# Tuning a minibinder against a PadR domain

The target is a transcription regulator PadR N-terminal domain-containing protein from Bacillota.

Target sequence: MIGGSTNLLVLTLLQEQDRYGYEMIKELESRSDRTFLFKEGTLYPVLHKLENNGLVTSYMAKGETGKERKYYKITGKGQKQLAEEKQTWETFSVSVNKVIGGNAHAFS

Starting minibinder: GSEEKAKYLEKVEEAYAKGDQLQDLYEAKGLSEDVRELIFDFFEIVDELQDQAEKENFEKAEKYSDELDKLGDKLEKLLNQ

The predicted pose of the binder on its target:
């Protein structure tokens, strides 16, 4: 769950726009109301593995302050993997909710 | 060769441990966001070192290793004031 969930979260952010790592950490903290508190040492091994697997690429560009940053970009392979992982998550969530008596309208 | 690659990958492992220690010190001292960003830069250099070592680009790996040492020293001074 934890490792796979991190991939899902990272690829989701990169589907929206190219980002650098520190930006992704801040975005995840903000969106989750700090439920996900990622340390820098946790994120970079994930990004490294995603790039090695061809799910993202990277390039250097200037960030908001003009400082050079390593940006990540989701690939077509990454987008396919993201779609599959989102579907798996949705199926899992629905199944869990059926067992625990959750909301029957959780999926649309 | 493979001994040089192993040398740099060992340094990568040690650098992740050092980065975690620096992060712990940062959190304990409640320092500025600018210092947090420098810790992020440290990990970014560790990732670059790992990438070059895996590709066996040892000249670039040595360059990142030197940059890592310099930033690590700077962070230790900032965090131990």
């Amino acid at each position: 769950m934890i490792g796979g969930s991190t991939n899902l979260l990272v690829l989701t952010l990169l589907q929206e726009q190219d980002r650098y790592g520190y930006e992704m950490i801040k975005e995840l903290e903000s969106r989750s109301d700090r439920t996900f508190l990622f340390k820098e040492g946790t994120l970079y091994p994930v990004l490294h593995k995603l790039e090695n697997n061809g799910l993202v690429t990277s390039y250097m560009a200037k960030g908001e302050t003009g400082k050079e940053r390593k940006y990540y970009k989701i690939t077509g392979k990454g987008q396919k993997q993201l779609a599959e992982e989102k579907q798996t998550w949705e199926t899992f969530s629905v199944s869990v909710n059926k067992v625990i008596g959750g909301n029957a309208h959780a999926f649309s | 060769g493979s001994e040089e690659k192993a040398k740099y990958l060992e340094k990568v492992e040690e650098a992740y441990a050092k980065g975690d220690q620096l992060q712990d010190l940062y959190e304990a001292k409640g320092l500025s966001e600018d210092v947090r960003e420098l810790i992020f830069d440290f990990f970014e250099i560790v990732d670059e070192l790992q990438d070059q070592a895996e590709k066996e680009n040892f000249e670039k790996a040595e360059k990142y290793s030197d940059e890592l040492d310099k930033l690590g020293d700077k962070l230790e001074k900032l965090l131990n004031q």

All structures here are computer models, and every effect on binding is predicted from those modelled interfaces rather than measured.

## The binder's second helix

Design 1 makes the change E44V and is predicted to bind worse than the starting binder, which serves as the reference. The binder's Glu44, on its second helix, lies against target Tyr44 and hydrogen-bonds to the backbone of target Lys70. Valine rests on Lys70 but keeps neither interaction. A short, branched side chain probably lacks the reach to span the target's helix and strand here.

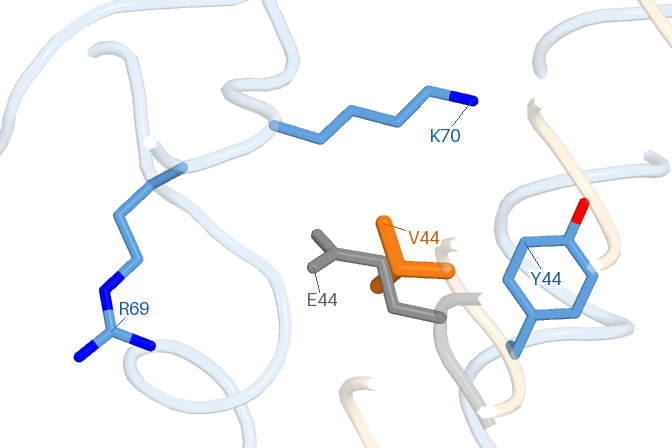
E44V near target Tyr44, Arg69 and Lys70, with the old side chain gray, the new one orange and target residues blue. Throughout, dashed lines are the polar contacts of just the one model drawn; only those that persist from model to model count as bonds in the text.

With E54R, design 2 comes out behind in the prediction. Glu54, farther along the same helix, leans on target His48 and hydrogen-bonds to it, whereas arginine finds no lasting partner. The binder's Gln50 also loses touch with His48. The histidine seems to favor a hydrogen-bond acceptor at this position, a role arginine's side chain cannot fill.

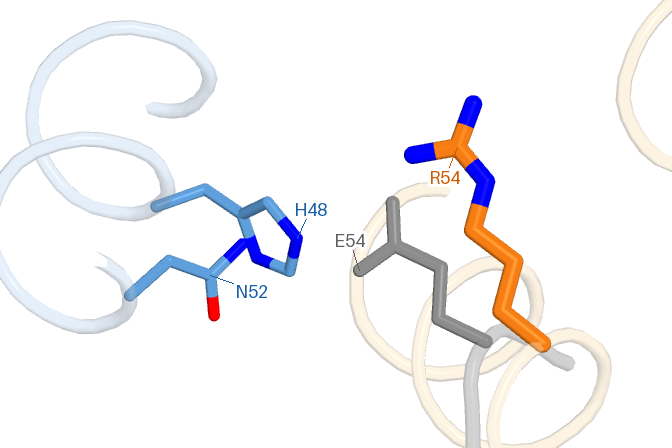
E54R beside target His48 and Asn52.

Design 3, E48Q, leaves predicted binding about the same. The binder's Glu48 forms a salt bridge with target Lys70; neutral glutamine gives that up and only grazes target Met60. The bridge appears dispensable, perhaps because the binder's Asp47 also pairs with that lysine. The reference stays.

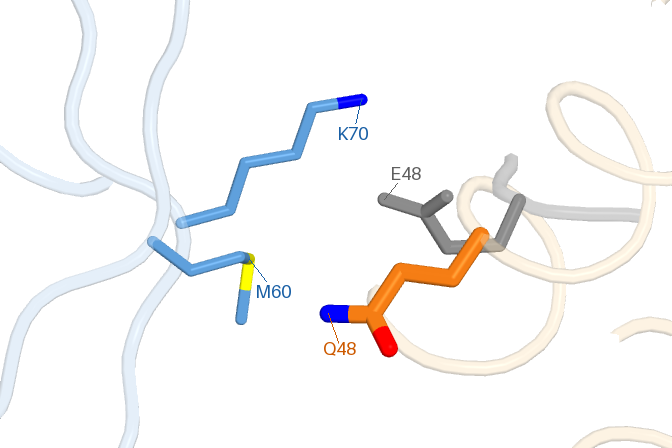
E48Q with target Met60 and Lys70.

Design 4 combines E33M, D47E and E54N, and the prediction puts it behind. In the reference, Glu33 bonds to target Tyr22 and Lys26, Asp47 engages target Tyr44, His48 and Lys70, and Glu54 holds His48. Polar contacts at both ends of the helix are thus altered at once. The model cannot place this binder reliably, so its new contacts are unknown.

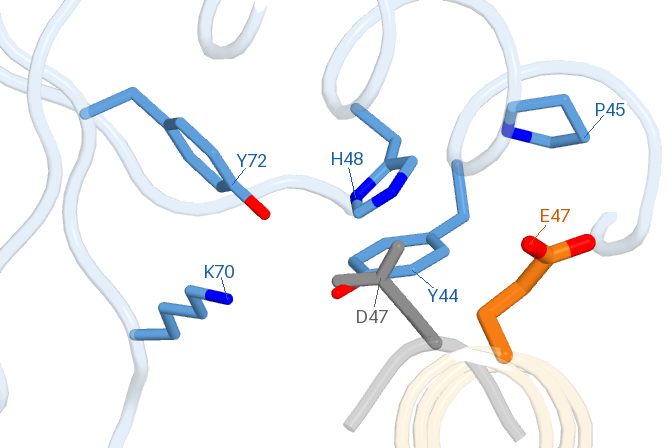
D47E among target Tyr44, Pro45, His48, Lys70 and Tyr72.

R36A, F43M and D47E make up design 5, which is predicted to bind far worse. The reference's Arg36 pairs with target Glu29 and Glu40, something alanine cannot do, and its Phe43 covers target Glu40, Gly41 and Tyr44. Again the binding position is uncertain. Losing the arginine is a plausible cost, but the lengthened acid at 47 or the methionine could contribute.

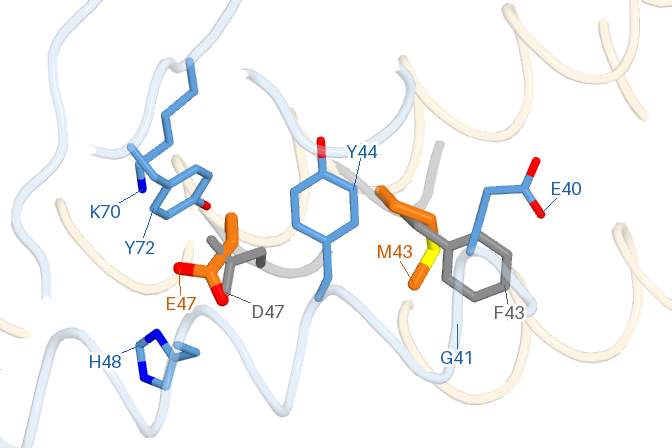
D47E and F43M near target Glu40, Tyr44, His48 and Lys70.

## Target Tyr22, Tyr44 and the neighboring strands

Design 6 carries E33D and draws about level with the reference in the prediction. Aspartate, one carbon shorter, keeps the salt bridge to target Lys26 but drops the hydrogen bond to target Tyr22. That bond seems to matter little while an acid remains here. The change is not kept.

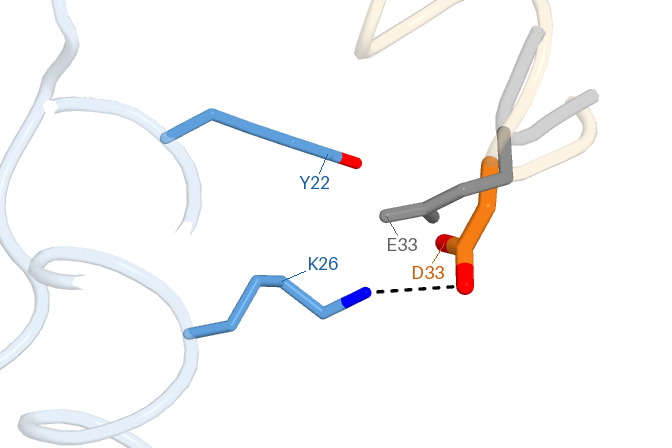
E33D next to target Tyr22 and Lys26.

For design 7, with E4I, F43L and Q50L, the prediction is weaker binding. In the reference, Glu4 on the first helix has no regular target partner, Phe43 sits on target Tyr44 and its neighbors, and Gln50 rests on target His48. No dependable arrangement of the new complex emerges, so contacts cannot explain the decline.

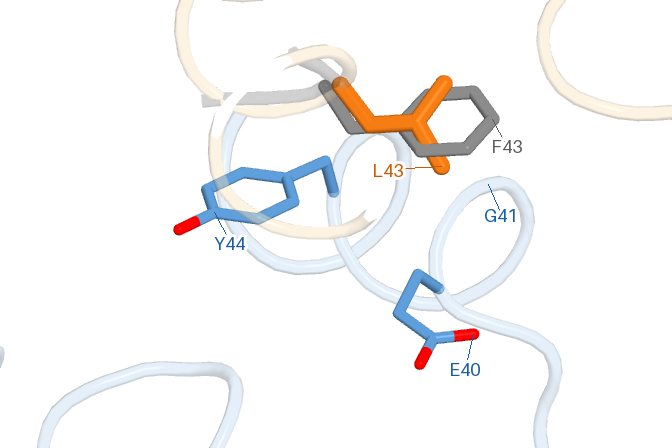
F43L facing target Glu40, Gly41 and Tyr44.

Design 8 brings together F43L, E44M and E48I, with no real difference in predicted binding. Leu43 keeps the phenylalanine's contacts with target Glu40 and Tyr44 but leaves Gly41. Met44 trades a backbone hydrogen bond for contact along target Tyr44, Arg69 and Lys70, while Ile48 replaces a salt bridge with packing against target Met60 and Lys70. Long, charged side chains have greasy stems, so nonpolar contact may offset the lost polar bonds. The reference is unchanged.

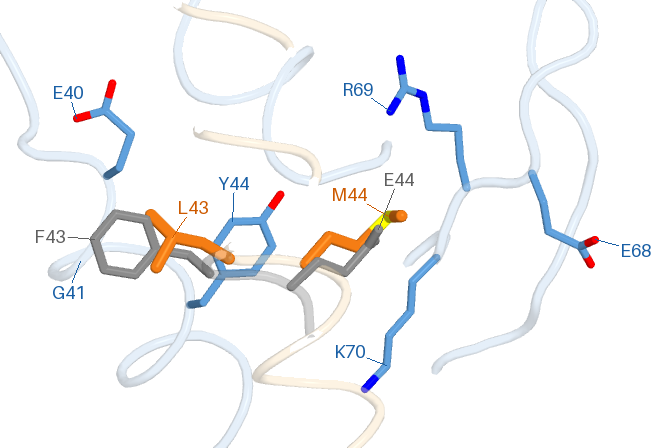
F43L and E44M near target Glu40, Tyr44, Arg69 and Lys70.

Y16N, E37D and F43M give design 9, another approximate tie in the prediction. Asn16, on the first helix, touches target Gly41 and Pro45 as tyrosine does, and Met43 stays on target Glu40 and Tyr44. Asp37 gives up target Tyr22 and the Arg69 salt bridge, instead meeting target Thr65 and Lys67 and making a backbone hydrogen bond with Arg69. The binder's Glu33 loses its partners as Asp20 gains some, suggesting an even exchange. None of the changes is retained.

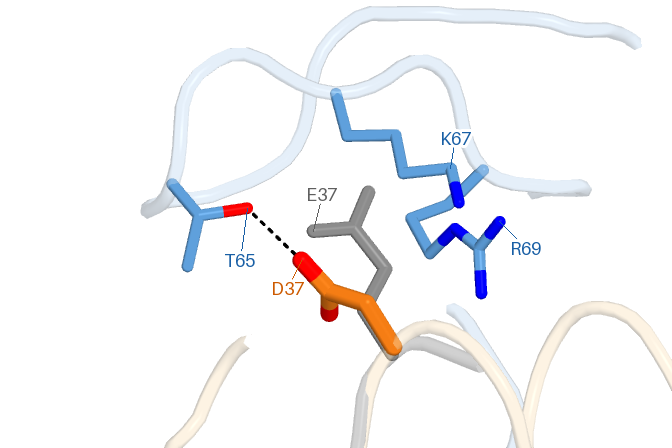
E37D near target Thr65, Lys67 and Arg69, with the old binder laid onto the new pose.

Design 10 has E33Q, D41G and E54I, and is predicted to bind worse. It removes acids that engage target Tyr22 and Lys26 (Glu33), Lys67 and Arg69 (Asp41), and His48 (Glu54). Glycine also tends to loosen a helix. Any of these could matter, and the modelled placement is too uncertain to say which.

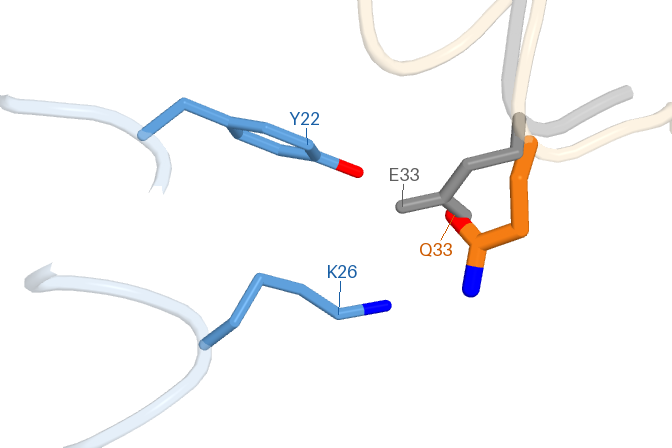
E33Q beside target Tyr22 and Lys26.

With E48L, design 11 comes out ahead in the prediction. Leucine abandons the salt bridge to target Lys70 and settles against Met60 on a target strand, while the binder's Tyr16 gains contact with target Tyr44. Nonpolar contact with the methionine is the likely benefit: glutamine only brushes it, and isoleucine reaches it but comes with other changes that may mask its effect. This design becomes the reference.

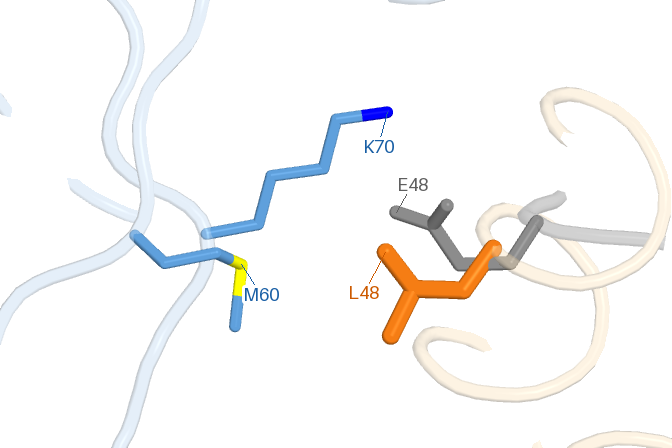
E48L with target Met60 and Lys70.

## Both binder helices, from target Glu40 to His48

Design 12 adds E27Q, E37D and F43K and falls behind the new reference in the prediction. Gln27, on the first helix, loses the salt bridge to target Lys39. Asp37 hydrogen-bonds to target Tyr22 but no longer pairs with Arg69. Lys43 still touches target Glu40 and Tyr44, yet brings a charge to a spot held by an aromatic ring. The lost bridges and that charge may all contribute.

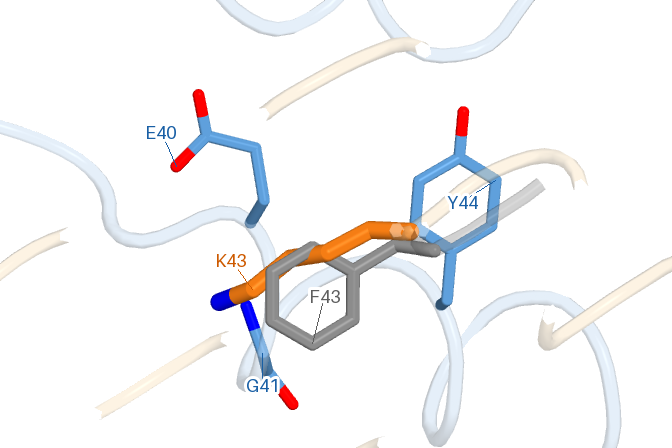
F43K against target Glu40, Gly41 and Tyr44.

Design 13 changes the first helix with Y16F, D20T and Q23L, and is predicted to bind better. Phe16 lies on target Gly41 and Pro45, where tyrosine lies on Tyr44 and Pro45. Thr20, like the aspartate it replaces, makes only glancing contact. Leu23 extends the glutamine's contact with target Lys39 to Glu40. The binder's salt bridges to Lys39 disappear, so a less polar face may suit this patch, though no single change can be credited. All three enter the reference.

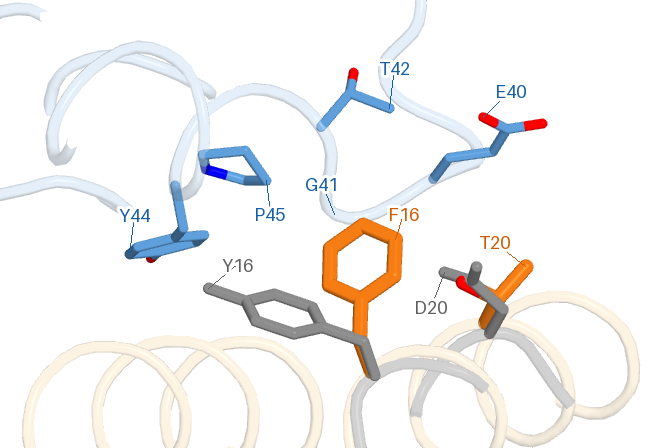
Y16F and D20T near target Glu40, Gly41, Tyr44 and Pro45.

A15S, L23Q and Q50R put design 14 behind in the prediction. Binder position 15 is away from the target with either residue. The restored Gln23 hydrogen-bonds to target Glu40 and the Gly41 backbone. Arg50 touches target His48 without the glutamine's hydrogen bond, and the binder's Asp47 and Glu54 lose their bonds to it too. The new bonds may not repay that disruption, especially as polar groups must shed water to form them.

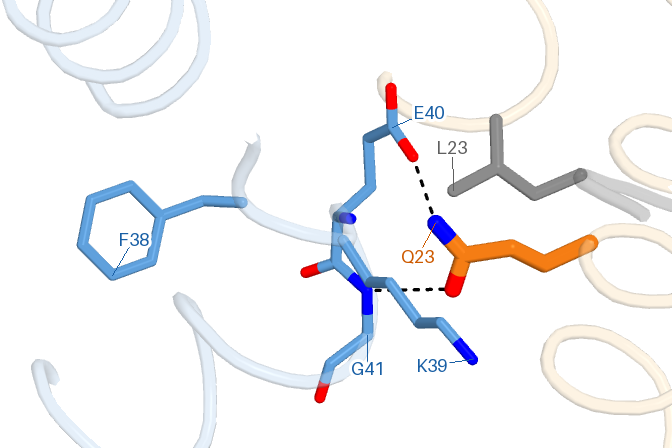
L23Q beside target Phe38, Lys39, Glu40 and Gly41.

Design 15, carrying F16I, E37Y and F43P, is predicted to bind far worse. Ile16 loses the ring's hold on target Gly41 and Pro45. Tyr37 leaves target Tyr22 and meets Arg69 with a hydrogen bond in place of a salt bridge. Pro43 still touches target Tyr44, but proline lacks the backbone NH that a helix needs. Distortion is a plausible cause, particularly since the binder's Phe40 also comes off Tyr44.

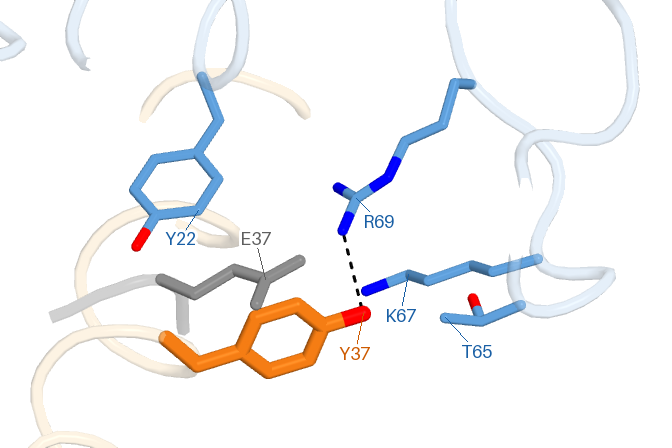
E37Y among target Tyr22, Thr65, Lys67 and Arg69.

The single change E33F leaves design 16 behind in the prediction. Glutamate hydrogen-bonds to target Tyr22, while phenylalanine makes no stable contact, and the binder's Arg36 loses its bridge to target Glu29. Since aspartate is tolerated without the Tyr22 bond, the likelier problem is a bulky nonpolar ring replacing an acid at this charged edge.

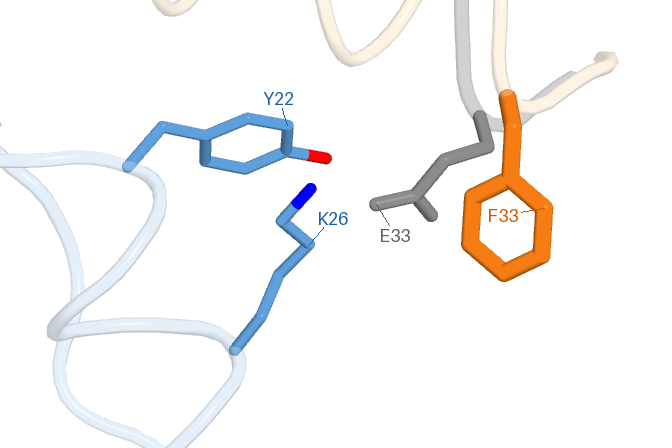
E33F near target Tyr22 and Lys26.

Design 17 combines L23Y, R36E and E37F, and weaker binding is predicted. Tyr23 touches target Lys39 and Glu40 just as leucine does. Glu36 exchanges the arginine's bridge to target Glu29 for one to Lys26, but sits close to the like-charged target Glu40. Phe37 rests on target Tyr22 and Arg69 with no salt bridge. Poorer charge matching is a reasonable, though unisolated, explanation.

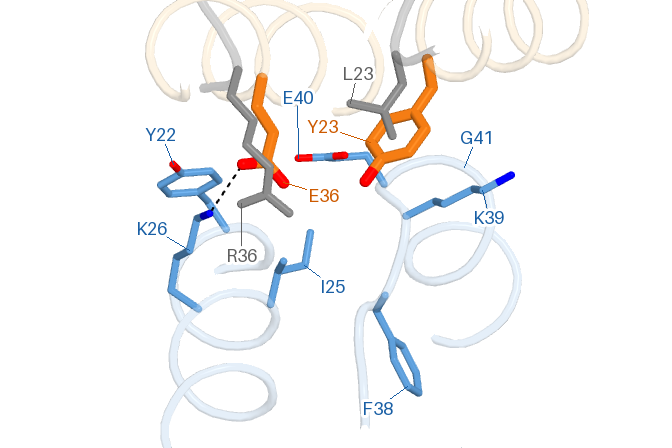
R36E and L23Y near target Tyr22, Lys26, Lys39 and Glu40.

With E27W, E44A and E54L, design 18 comes out far behind in the prediction. Trp27 merely skims target Arg34, much as glutamate skims Lys39. Ala44 loses both the packing and the backbone hydrogen bond with target Lys70, and Leu54 cannot hydrogen-bond to target His48. Single changes at 44 and 54 already fare worse, so these losses probably add up.

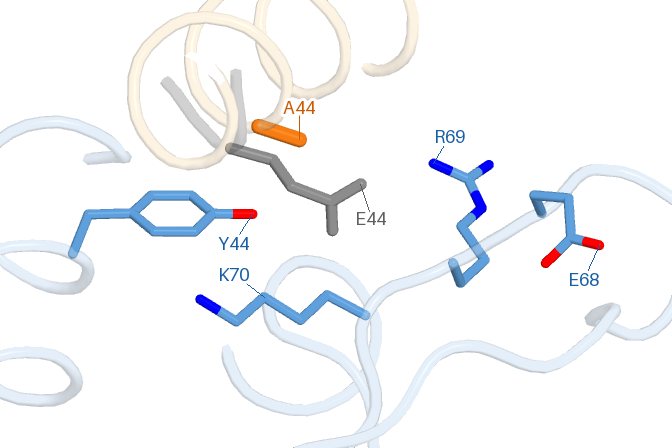
E44A by target Tyr44, Glu68, Arg69 and Lys70.

Design 19 introduces E27R, F43L and Q50L and is predicted to bind better. Where Glu27 hardly reaches the target, Arg27 forms a salt bridge with target Glu40, which the binder's Arg36 now joins. Leu43 leaves target Gly41 but stays on Tyr44, and the binder's Phe16 and Glu44 also close onto that ring. Leu50 rests on target His48 without the glutamine's hydrogen bond. Both leucines also appear in design 7, which falls behind, so the arginine or the changed surroundings may be decisive. All three changes are kept.

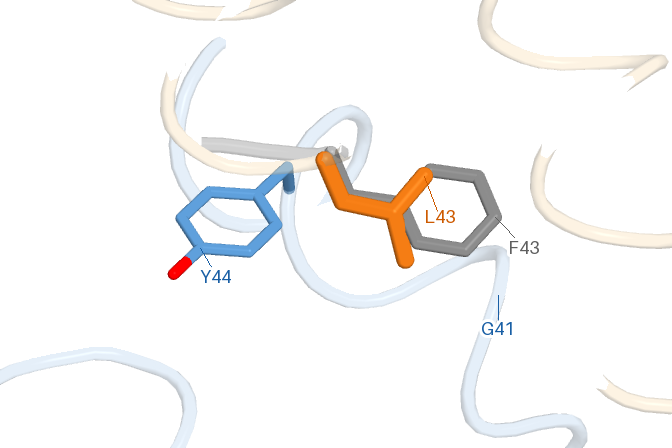
F43L with target Gly41 and Tyr44.

## What the target asks of a binder

Design 19 is the best overall, carrying Y16F, D20T, Q23L, E27R, F43L, E48L and Q50L. It is predicted to bind far better than the starting binder, and its interface is modelled with confidence.

Final sequence: GSEEKAKYLEKVEEAFAKGTQLLDLYRAKGLSEDVRELIFDFLEIVDLLLDQAEKENFEKAEKYSDELDKLGDKLEKLLNQ

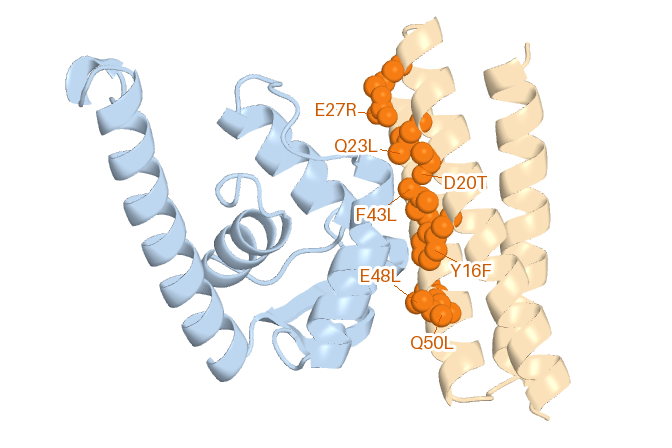
The final complex, with the target pale blue, the binder pale orange and side chains that differ from the start as orange spheres.

The predictions favor nonpolar side chains over the target's helices: binder Phe16 and Leu43 on target Tyr44, Leu23 on Glu40, Phe40 on Tyr22 and Ile25, and Leu50 on His48. Binder Leu48, against Met60 on a target strand, is the only gain traced to a single change. Phe40 is never varied, so its role is inferred from contacts alone.

Around this packing, the predictions favor matched charges. Binder Arg27 and Arg36 face target Glu40, with Arg36 also reaching Glu29. Binder Glu37, Asp41, Glu44, Asp47 and Asp51 line the basic strand residues Lys67, Arg69 and Lys70 of the target. Binder position 44 appears to need a long side chain, position 33 an acid near target Tyr22 and Lys26, and position 54 a glutamate that can bond to target His48.

The clearest things to avoid, in these predictions, are valine at binder position 44, phenylalanine at 33 and arginine at 54. Combined changes also caution against removing or reversing the charge at 36, placing lysine or proline at 43, lengthening Asp47, and stripping several acids from the second helix at once.